Interviewer: The target is large ribosomal subunit protein eL20 from Thermoprotei.

Target sequence: MSEAAKVKVFVVEGRMLLSHDKFPEWHKFKVFVTALKEKDALEKVYSDLGSRHKLKRYHIKVQNVREASLDEVTDAHILSILGATRVK

Starting minibinder sequence: SNVYYIRARDRIWELETDSPYYVVELLMILMEKYGGDVEVYVEENEEALREVLRILEEELAQQ

Here is the predicted structure of the unmutated complex.
């Protein structure tokens, strides 16, 4: 069975190394990404951080990739953010 | 600590941190790539949002 061209919302979770004035720390992140497949979602996450190819990969540790649950997608806060970009 | 949401195009980044400076770093990375198609939001903490925006303004002015 082939998947129809149906866009899904994926959640990519992990840790990223952020530095501010020589204070590097690993921070938990979660990103909601529209994509057809998990691999596409991962590519978008790495692309968002893409200022230097190799350094970005070493500064991002993906821990989990999953489809967002209905509760996560229907969270009013997330919906408001997504709606704002589409309405404006 | 606070939970910050950053929209970059059709992606929503969630970052939990106790320091607004790290939020500004992520904002500047995303703004470098997507320009004005980046927004920041803080759940139930307008004061934290103002501090992030103040720091961002300072960082941009130094360039």
């Amino acid at each position: 069975m082939s998947e129809a061209a149906k866009v899904k919302v994926f959640v990519v979770e992990g840790r990223m190394l952020l530095s501010h004035d020589k204070f590097p720390e690993w921070h938990k992140f979660k990103v909601f990404v529209t994509a057809l497949k998990e691999k596409d979602a991962l590519e978008k996450v790495y692309s968002d951080l893409g200022s230097r190819h190799k350094l970005k990969r070493y500064h991002i540790k993906v821990q989990n990739v999953r489809e967002a649950s209905l509760d996560e997608v229907t969270d009013a806060h997330i919906l408001s953010i997504l709606g704002a970009t589409r309405v404006k | 600590s606070n939970v910050y949401y950053i929209r970059a195009r059709d992606r929503i980044w969630e970052l939990e941190t106790d320091s607004p400076y790290y939020v500004v770093e992520l904002l500047m990375i995303l703004m470098e790539k997507y320009g004005g198609d980046v927004e920041v939001y803080v759940e139930e903490n307008e004061e934290a949002l103002r501090e992030v925006l103040r720091i961002l303004e300072e960082e941009l002015a130094q360039q």

Designer: All structures and binding effects here are computed, not measured.

Interviewer: What is the predicted binding consequence of the binder mutation T17A?

Designer: Improvement. Position 17, on the binder's second strand, only grazes target H27 as either threonine or alanine. The changes lie elsewhere: binder E16 gains a backbone hydrogen bond with target K28, and binder K33 a salt bridge with target D48. These may outweigh the costs, as binder D10 and E14 lose salt bridges, W13 loses a hydrogen bond, and D18 nears the like-charged target E25. T17A is carried forward.

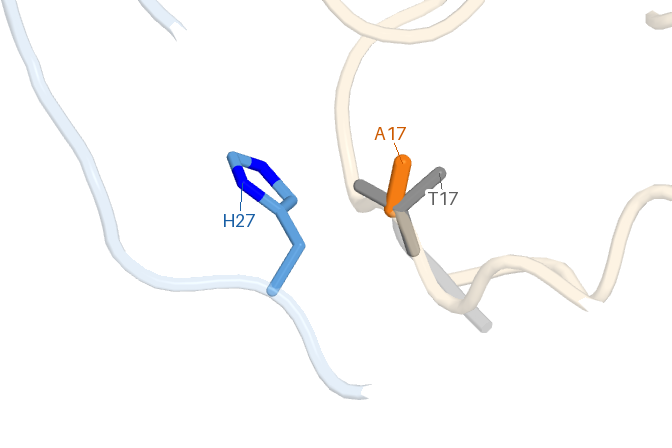
T17A beside target H27, with the old side chain gray, the new one orange and the target's residues blue. The close-ups each come from a single predicted structure, whose polar contacts are dashed; the description keeps to bonds found in a majority of the models.

Interviewer: Would D10M be expected to make binding worse or better?

Designer: Far worse. The loop aspartate hydrogen-bonds to target T34, whereas methionine finds no lasting partner. The binder shifts, its R11 and I12 losing their packing against target K44 and F32, respectively. The short polar side chain probably anchors this loop.

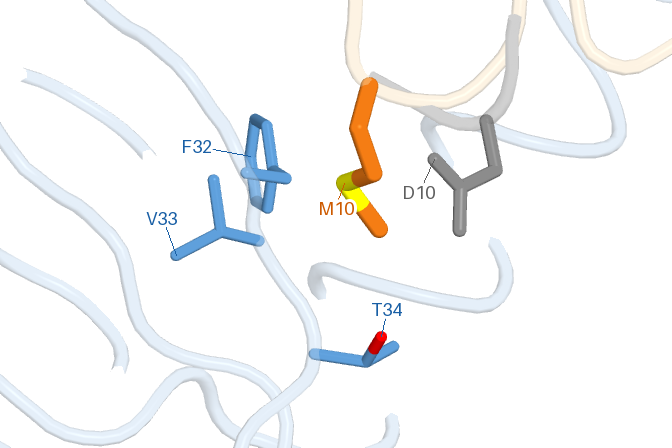
D10M with target F32, V33 and T34.

Interviewer: Up, down or flat: predicted binding after E25M with E43S?

Designer: Down, sharply. Binder E25, on the first helix, rests against target L18 and S19 and hydrogen-bonds to the S19 backbone. Methionine keeps only L18. Loop position 43 has no stable contact either way. Binder E32 gains packing on target R52, but R11, W13 and L15 on the binder's second strand each lose some. That loosening may explain the drop, though neither mutation can be blamed alone.

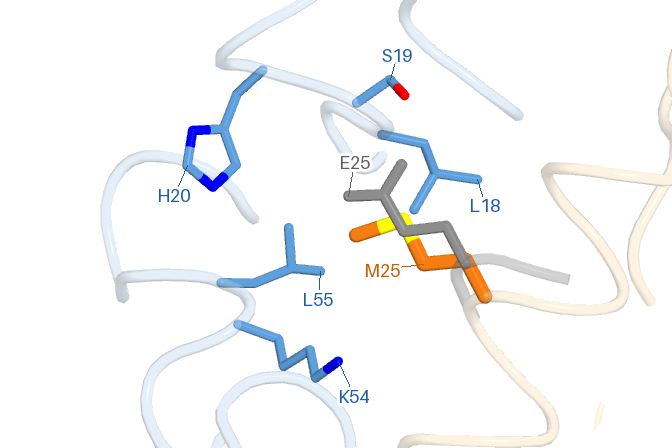
E25M with target L18, S19, H20, K54 and L55.

Interviewer: True or false: with E43D, the binder is predicted to bind less well than the running best.

Designer: False; it is predicted to bind about as well. Neither acid holds on to the target from this loop, so shortening the side chain while keeping its charge plausibly costs little. E43 stays.

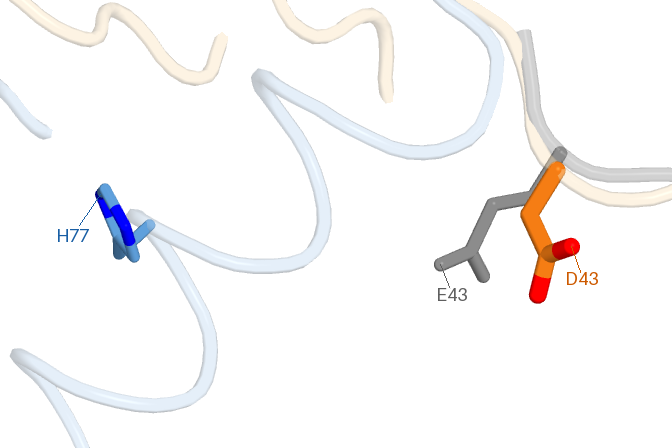
E43D with target H77.

Interviewer: How would you sum up the computed effect of Y41A on binding?

Designer: Improvement. In the running best, this tyrosine on the binder's third strand has no settled contact, while alanine sits against target A84. A small side chain may let the strand approach that target loop more closely. Y41A joins T17A in the running best.

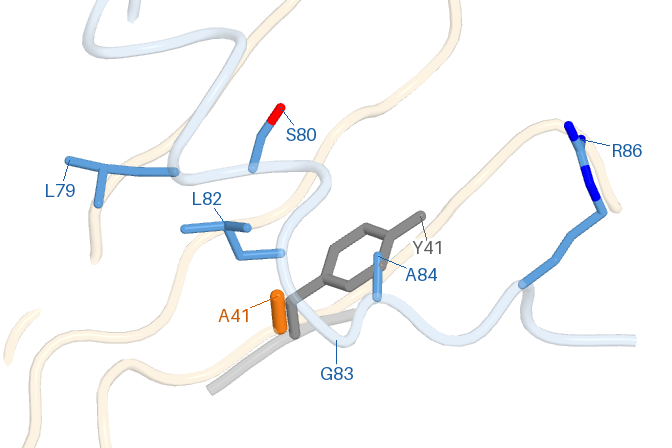
Y41A with target L79, S80, A84 and R86.

Interviewer: Hypothetically, would R7D help or hurt?

Designer: It is predicted to hurt badly. Binder R7, on the first strand, lies near the like-charged target R86, so an acid might look attractive. Yet the variant has no reliable placement on the target, leaving no contacts to explain why.

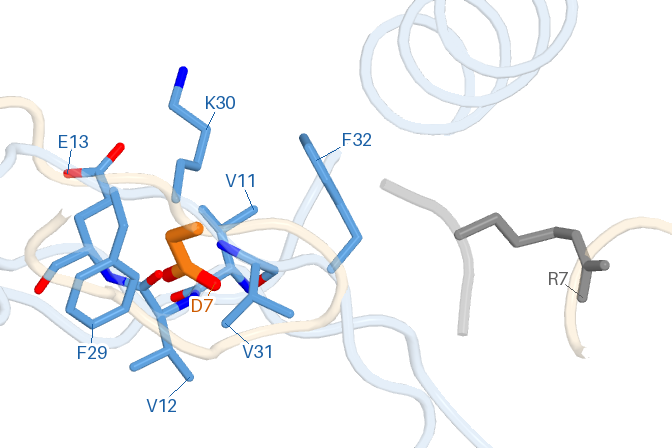
R7D laid onto the earlier design's pose, with target E13, F29, K30, V31 and F32.

Interviewer: Does modelled binding go up, go down or stay flat with E25W and V40Y?

Designer: Down, by a lot. In the running best, binder E25 touches target L18 and bonds to the S19 backbone, while binder V40, on the third strand, pairs backbone to backbone with target T85. With both aromatics, no convincing bound arrangement emerges. Added bulk may be responsible, but at which position is unclear.

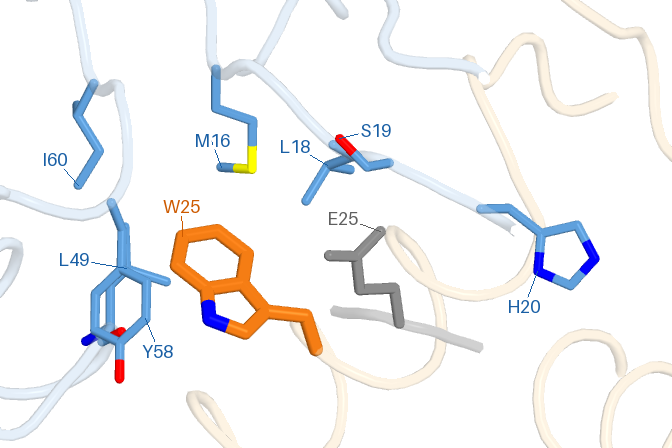
E25W laid onto the earlier design's pose, with target M16, L18, S19 and H20.

Interviewer: True or false: Y21N weakens predicted binding relative to the running best.

Designer: False; it comes out about level. On the first helix, asparagine leans on target H20 as tyrosine does, and binder E16 adds packing against target K28. The aromatic ring seems dispensable, but the mutation is not kept.

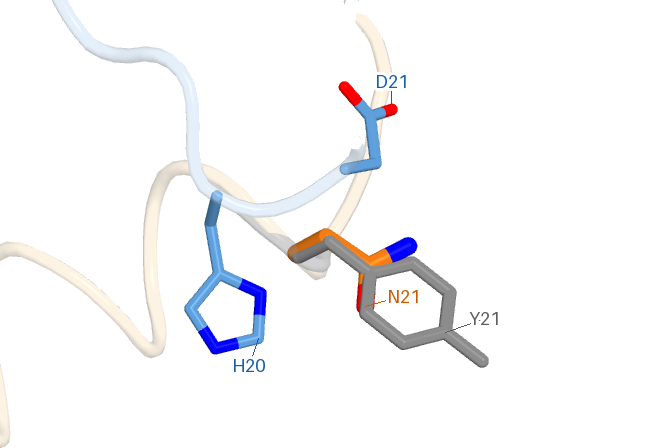
Y21N with target H20 and D21.

Interviewer: What is the predicted consequence of Y5K together with W13Y?

Designer: None to speak of. Binder W13, on the second strand, covers a hydrophobic patch of target M16, F29, V31 and L49. Tyrosine keeps V31 and L49 and adds packing and a hydrogen bond with target D48, while binder K33 loses its salt bridge there. On the first strand, lysine at 5 keeps target L79 but gives up S80. New polar contact may offset lost hydrophobic cover. Neither mutation is retained.

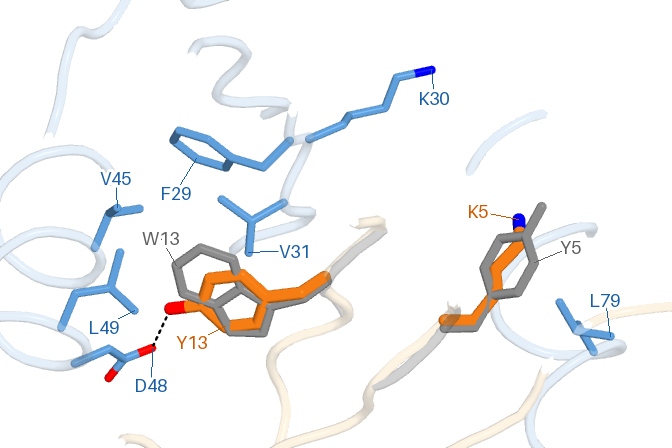
W13Y and Y5K with target F29, V31, D48, L49 and L79.

Interviewer: Would D10F make the modelled binding worse or better?

Designer: Much worse. Phenylalanine gives up the loop's hydrogen bond to target T34 and merely brushes F32. Binder R11 also loses its packing on target V31, and I12 on target F32. Methionine and phenylalanine fare alike, suggesting that hydrophobic bulk cannot replace this polar link.

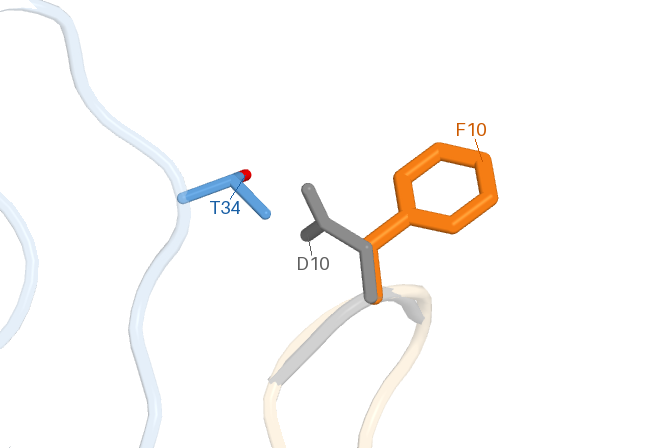
D10F with target T34.

Interviewer: Up, down or flat: expected binding after R11E plus L15E?

Designer: Down, steeply. Both sit on the second strand. Binder R11 forms a salt bridge with target D48 and lies against V31 and K44, while binder L15 meets target L18. The variant cannot be placed with confidence. An acid facing D48 could be repelled, and a charge beside leucine could be costly to bury, but their effects are not separated here.

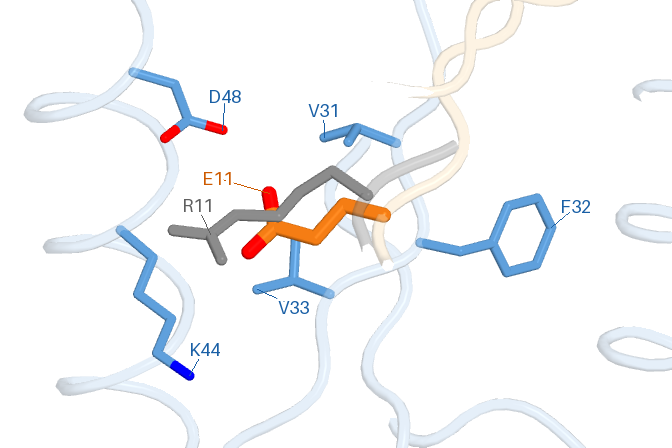
R11E laid onto the earlier design's pose, with target V31, K44 and D48.

Interviewer: True or false: Y5K alone is predicted to fall short of the running best.

Designer: False; it does about as well. Lysine again keeps target L79 and loses S80, its long carbon chain perhaps standing in for the ring. Binder W13 gains packing on target D48, and binder V40 on target V87. Y5 stays.

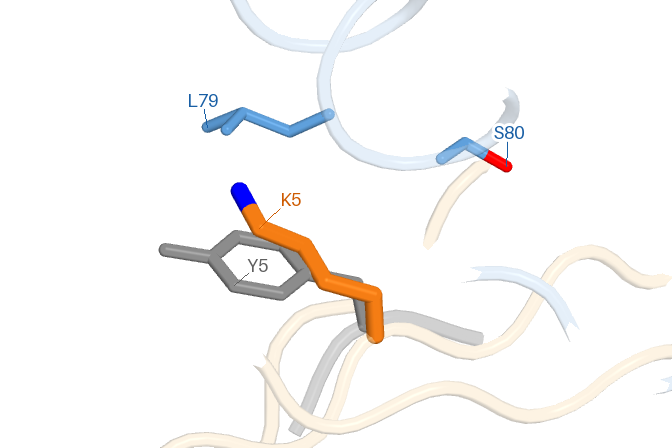
Y5K with target L79 and S80.

Interviewer: Briefly, what does E16L do to computed binding?

Designer: A large decline. Binder E16, on the second strand, makes backbone hydrogen bonds to target H27 and K28, and the leucine variant has no dependable bound position. Leucine has the same backbone groups, so those bonds alone don't explain it. Glutamate may suit the positive charge of K28 better.

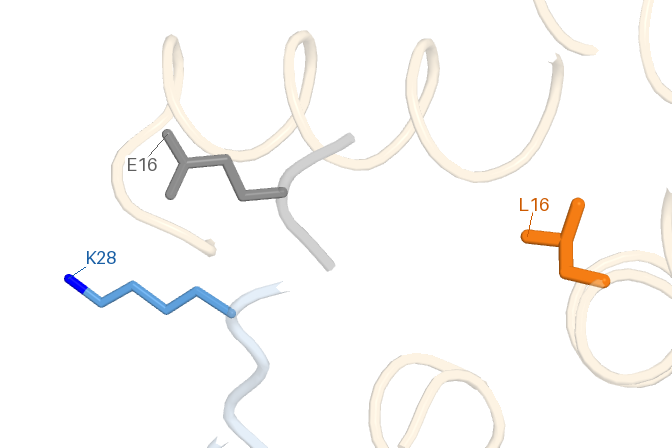
E16L laid onto the earlier design's pose, with target K28.

Interviewer: Would R7V with R9G be expected to bind worse or better?

Designer: Better. Valine at 7 removes the positive charge near target R86 and lightly touches target S80. Loop position 9 has no persistent contact before or after, and binder K33 gains packing on target D48. Charge relief can hardly be the whole story, given R7D. Valine may suit the strand better than aspartate, and glycine may ease the turn, but the credit belongs to the pair. Both enter the running best.

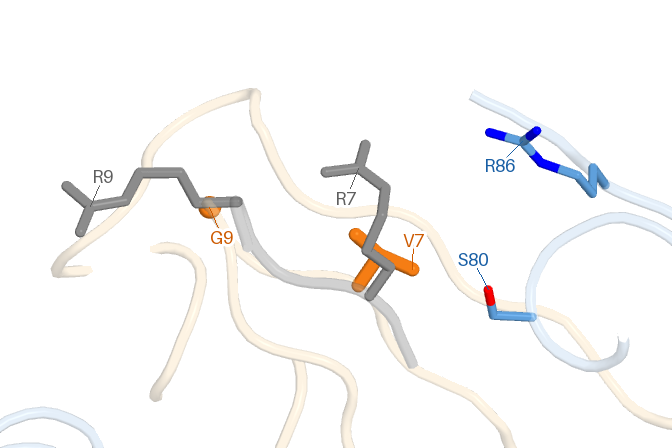
R7V and R9G with target S80 and R86.

Interviewer: Is predicted binding up, down or flat after E25I?

Designer: Flat. This helix position trades its contact with target L18 and its hydrogen bond to S19 for packing against S19 and H20. That bond therefore seems replaceable, at least in this design, and its loss alone is an unlikely explanation for the drops with the E25M and E25W pairs. The binder keeps E25.

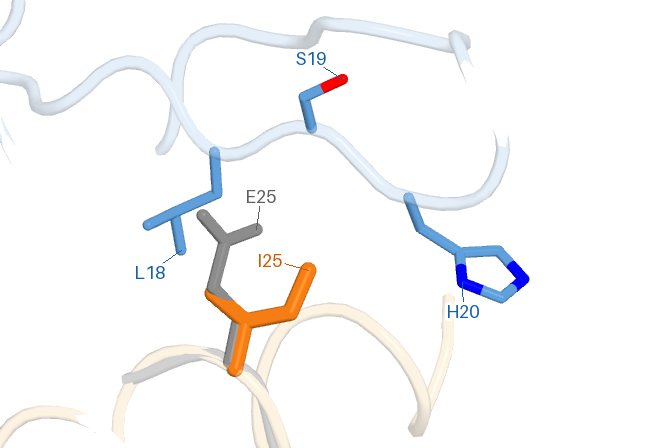
E25I with target L18, S19 and H20.

Interviewer: True or false: with Y5R and I12L, modelled binding no longer matches the running best.

Designer: False; it is about equal. Leucine at 12 preserves the second strand's backbone bond with target F32 and its packing on F32 and A76, losing H77. Arginine at 5 keeps target L79 but not S80. Binder V7 and E39 pick up packing on target S80 and A84, respectively, which may compensate. Neither mutation is carried forward.

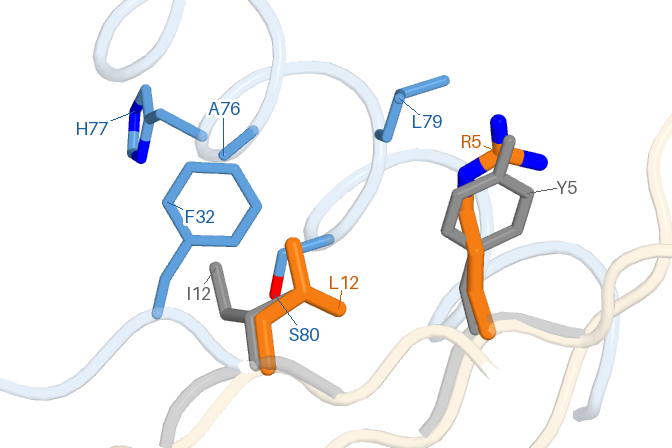
I12L and Y5R with target F32, A76, H77, L79 and S80.

Interviewer: What is the predicted effect of E43L?

Designer: Negligible. In the running best, this loop glutamate now lies against target L79, and leucine does the same. Making that contact more hydrophobic brings no evident benefit, so E43 remains.

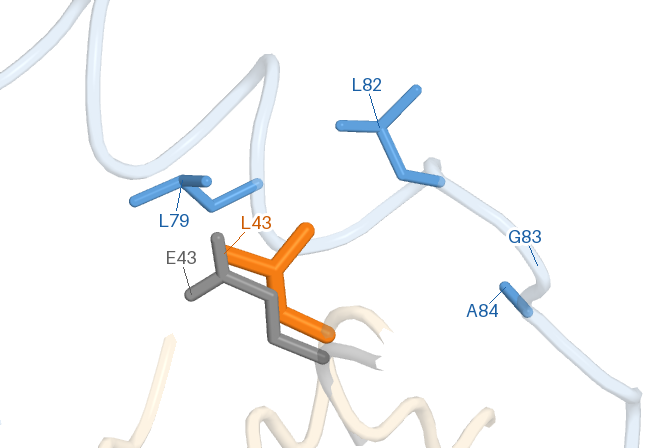
E43L with target L79, L82, G83 and A84.

Interviewer: Which design is best overall?

Designer: The one carrying T17A, Y41A, R7V and R9G. It is predicted to bind far better than the start, and its interface is modelled with confidence.

Its sequence: SNVYYIVAGDRIWELEADSPYYVVELLMILMEKYGGDVEVAVEENEEALREVLRILEEELAQQ

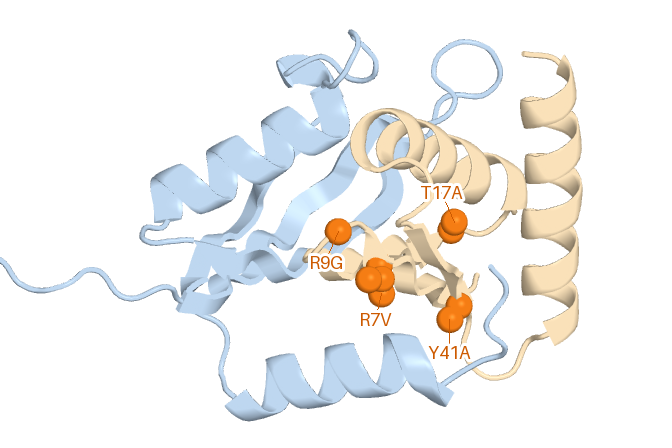
The whole final complex, with the target pale blue, the binder pale orange and side chains that differ from the start as orange spheres.

Interviewer: What does this target want from a binder?

Designer: The predictions favor a strand that pairs with the target's own, the backbones of binder I12, E14 and E16 bonding to target F32, K30 and K28. Around that pairing, they favor aspartate at 10 for target T34, isoleucine or leucine at 12 for target F32, an aromatic at 13 over target V31 and L49, and glutamate at 16. Arginine at 11 facing target D48 and leucine at 15 against target L18 also look worth keeping, though that evidence comes from changing them together.

The binder's first helix adds support, with Y22 against target L18 and H27, I29 against target L49, and K33 and Y34 making polar contacts with target D48. Small residues are favored at binder 17 and 41, as is valine at 7 combined with glycine at 9. Positions 5, 21 and 43 tolerate some variety, and 25 accepts isoleucine.

The predictions argue against large hydrophobic residues at binder 10, leucine at 16, aspartate at 7, acids at both 11 and 15, and the combinations E25M with E43S and E25W with V40Y.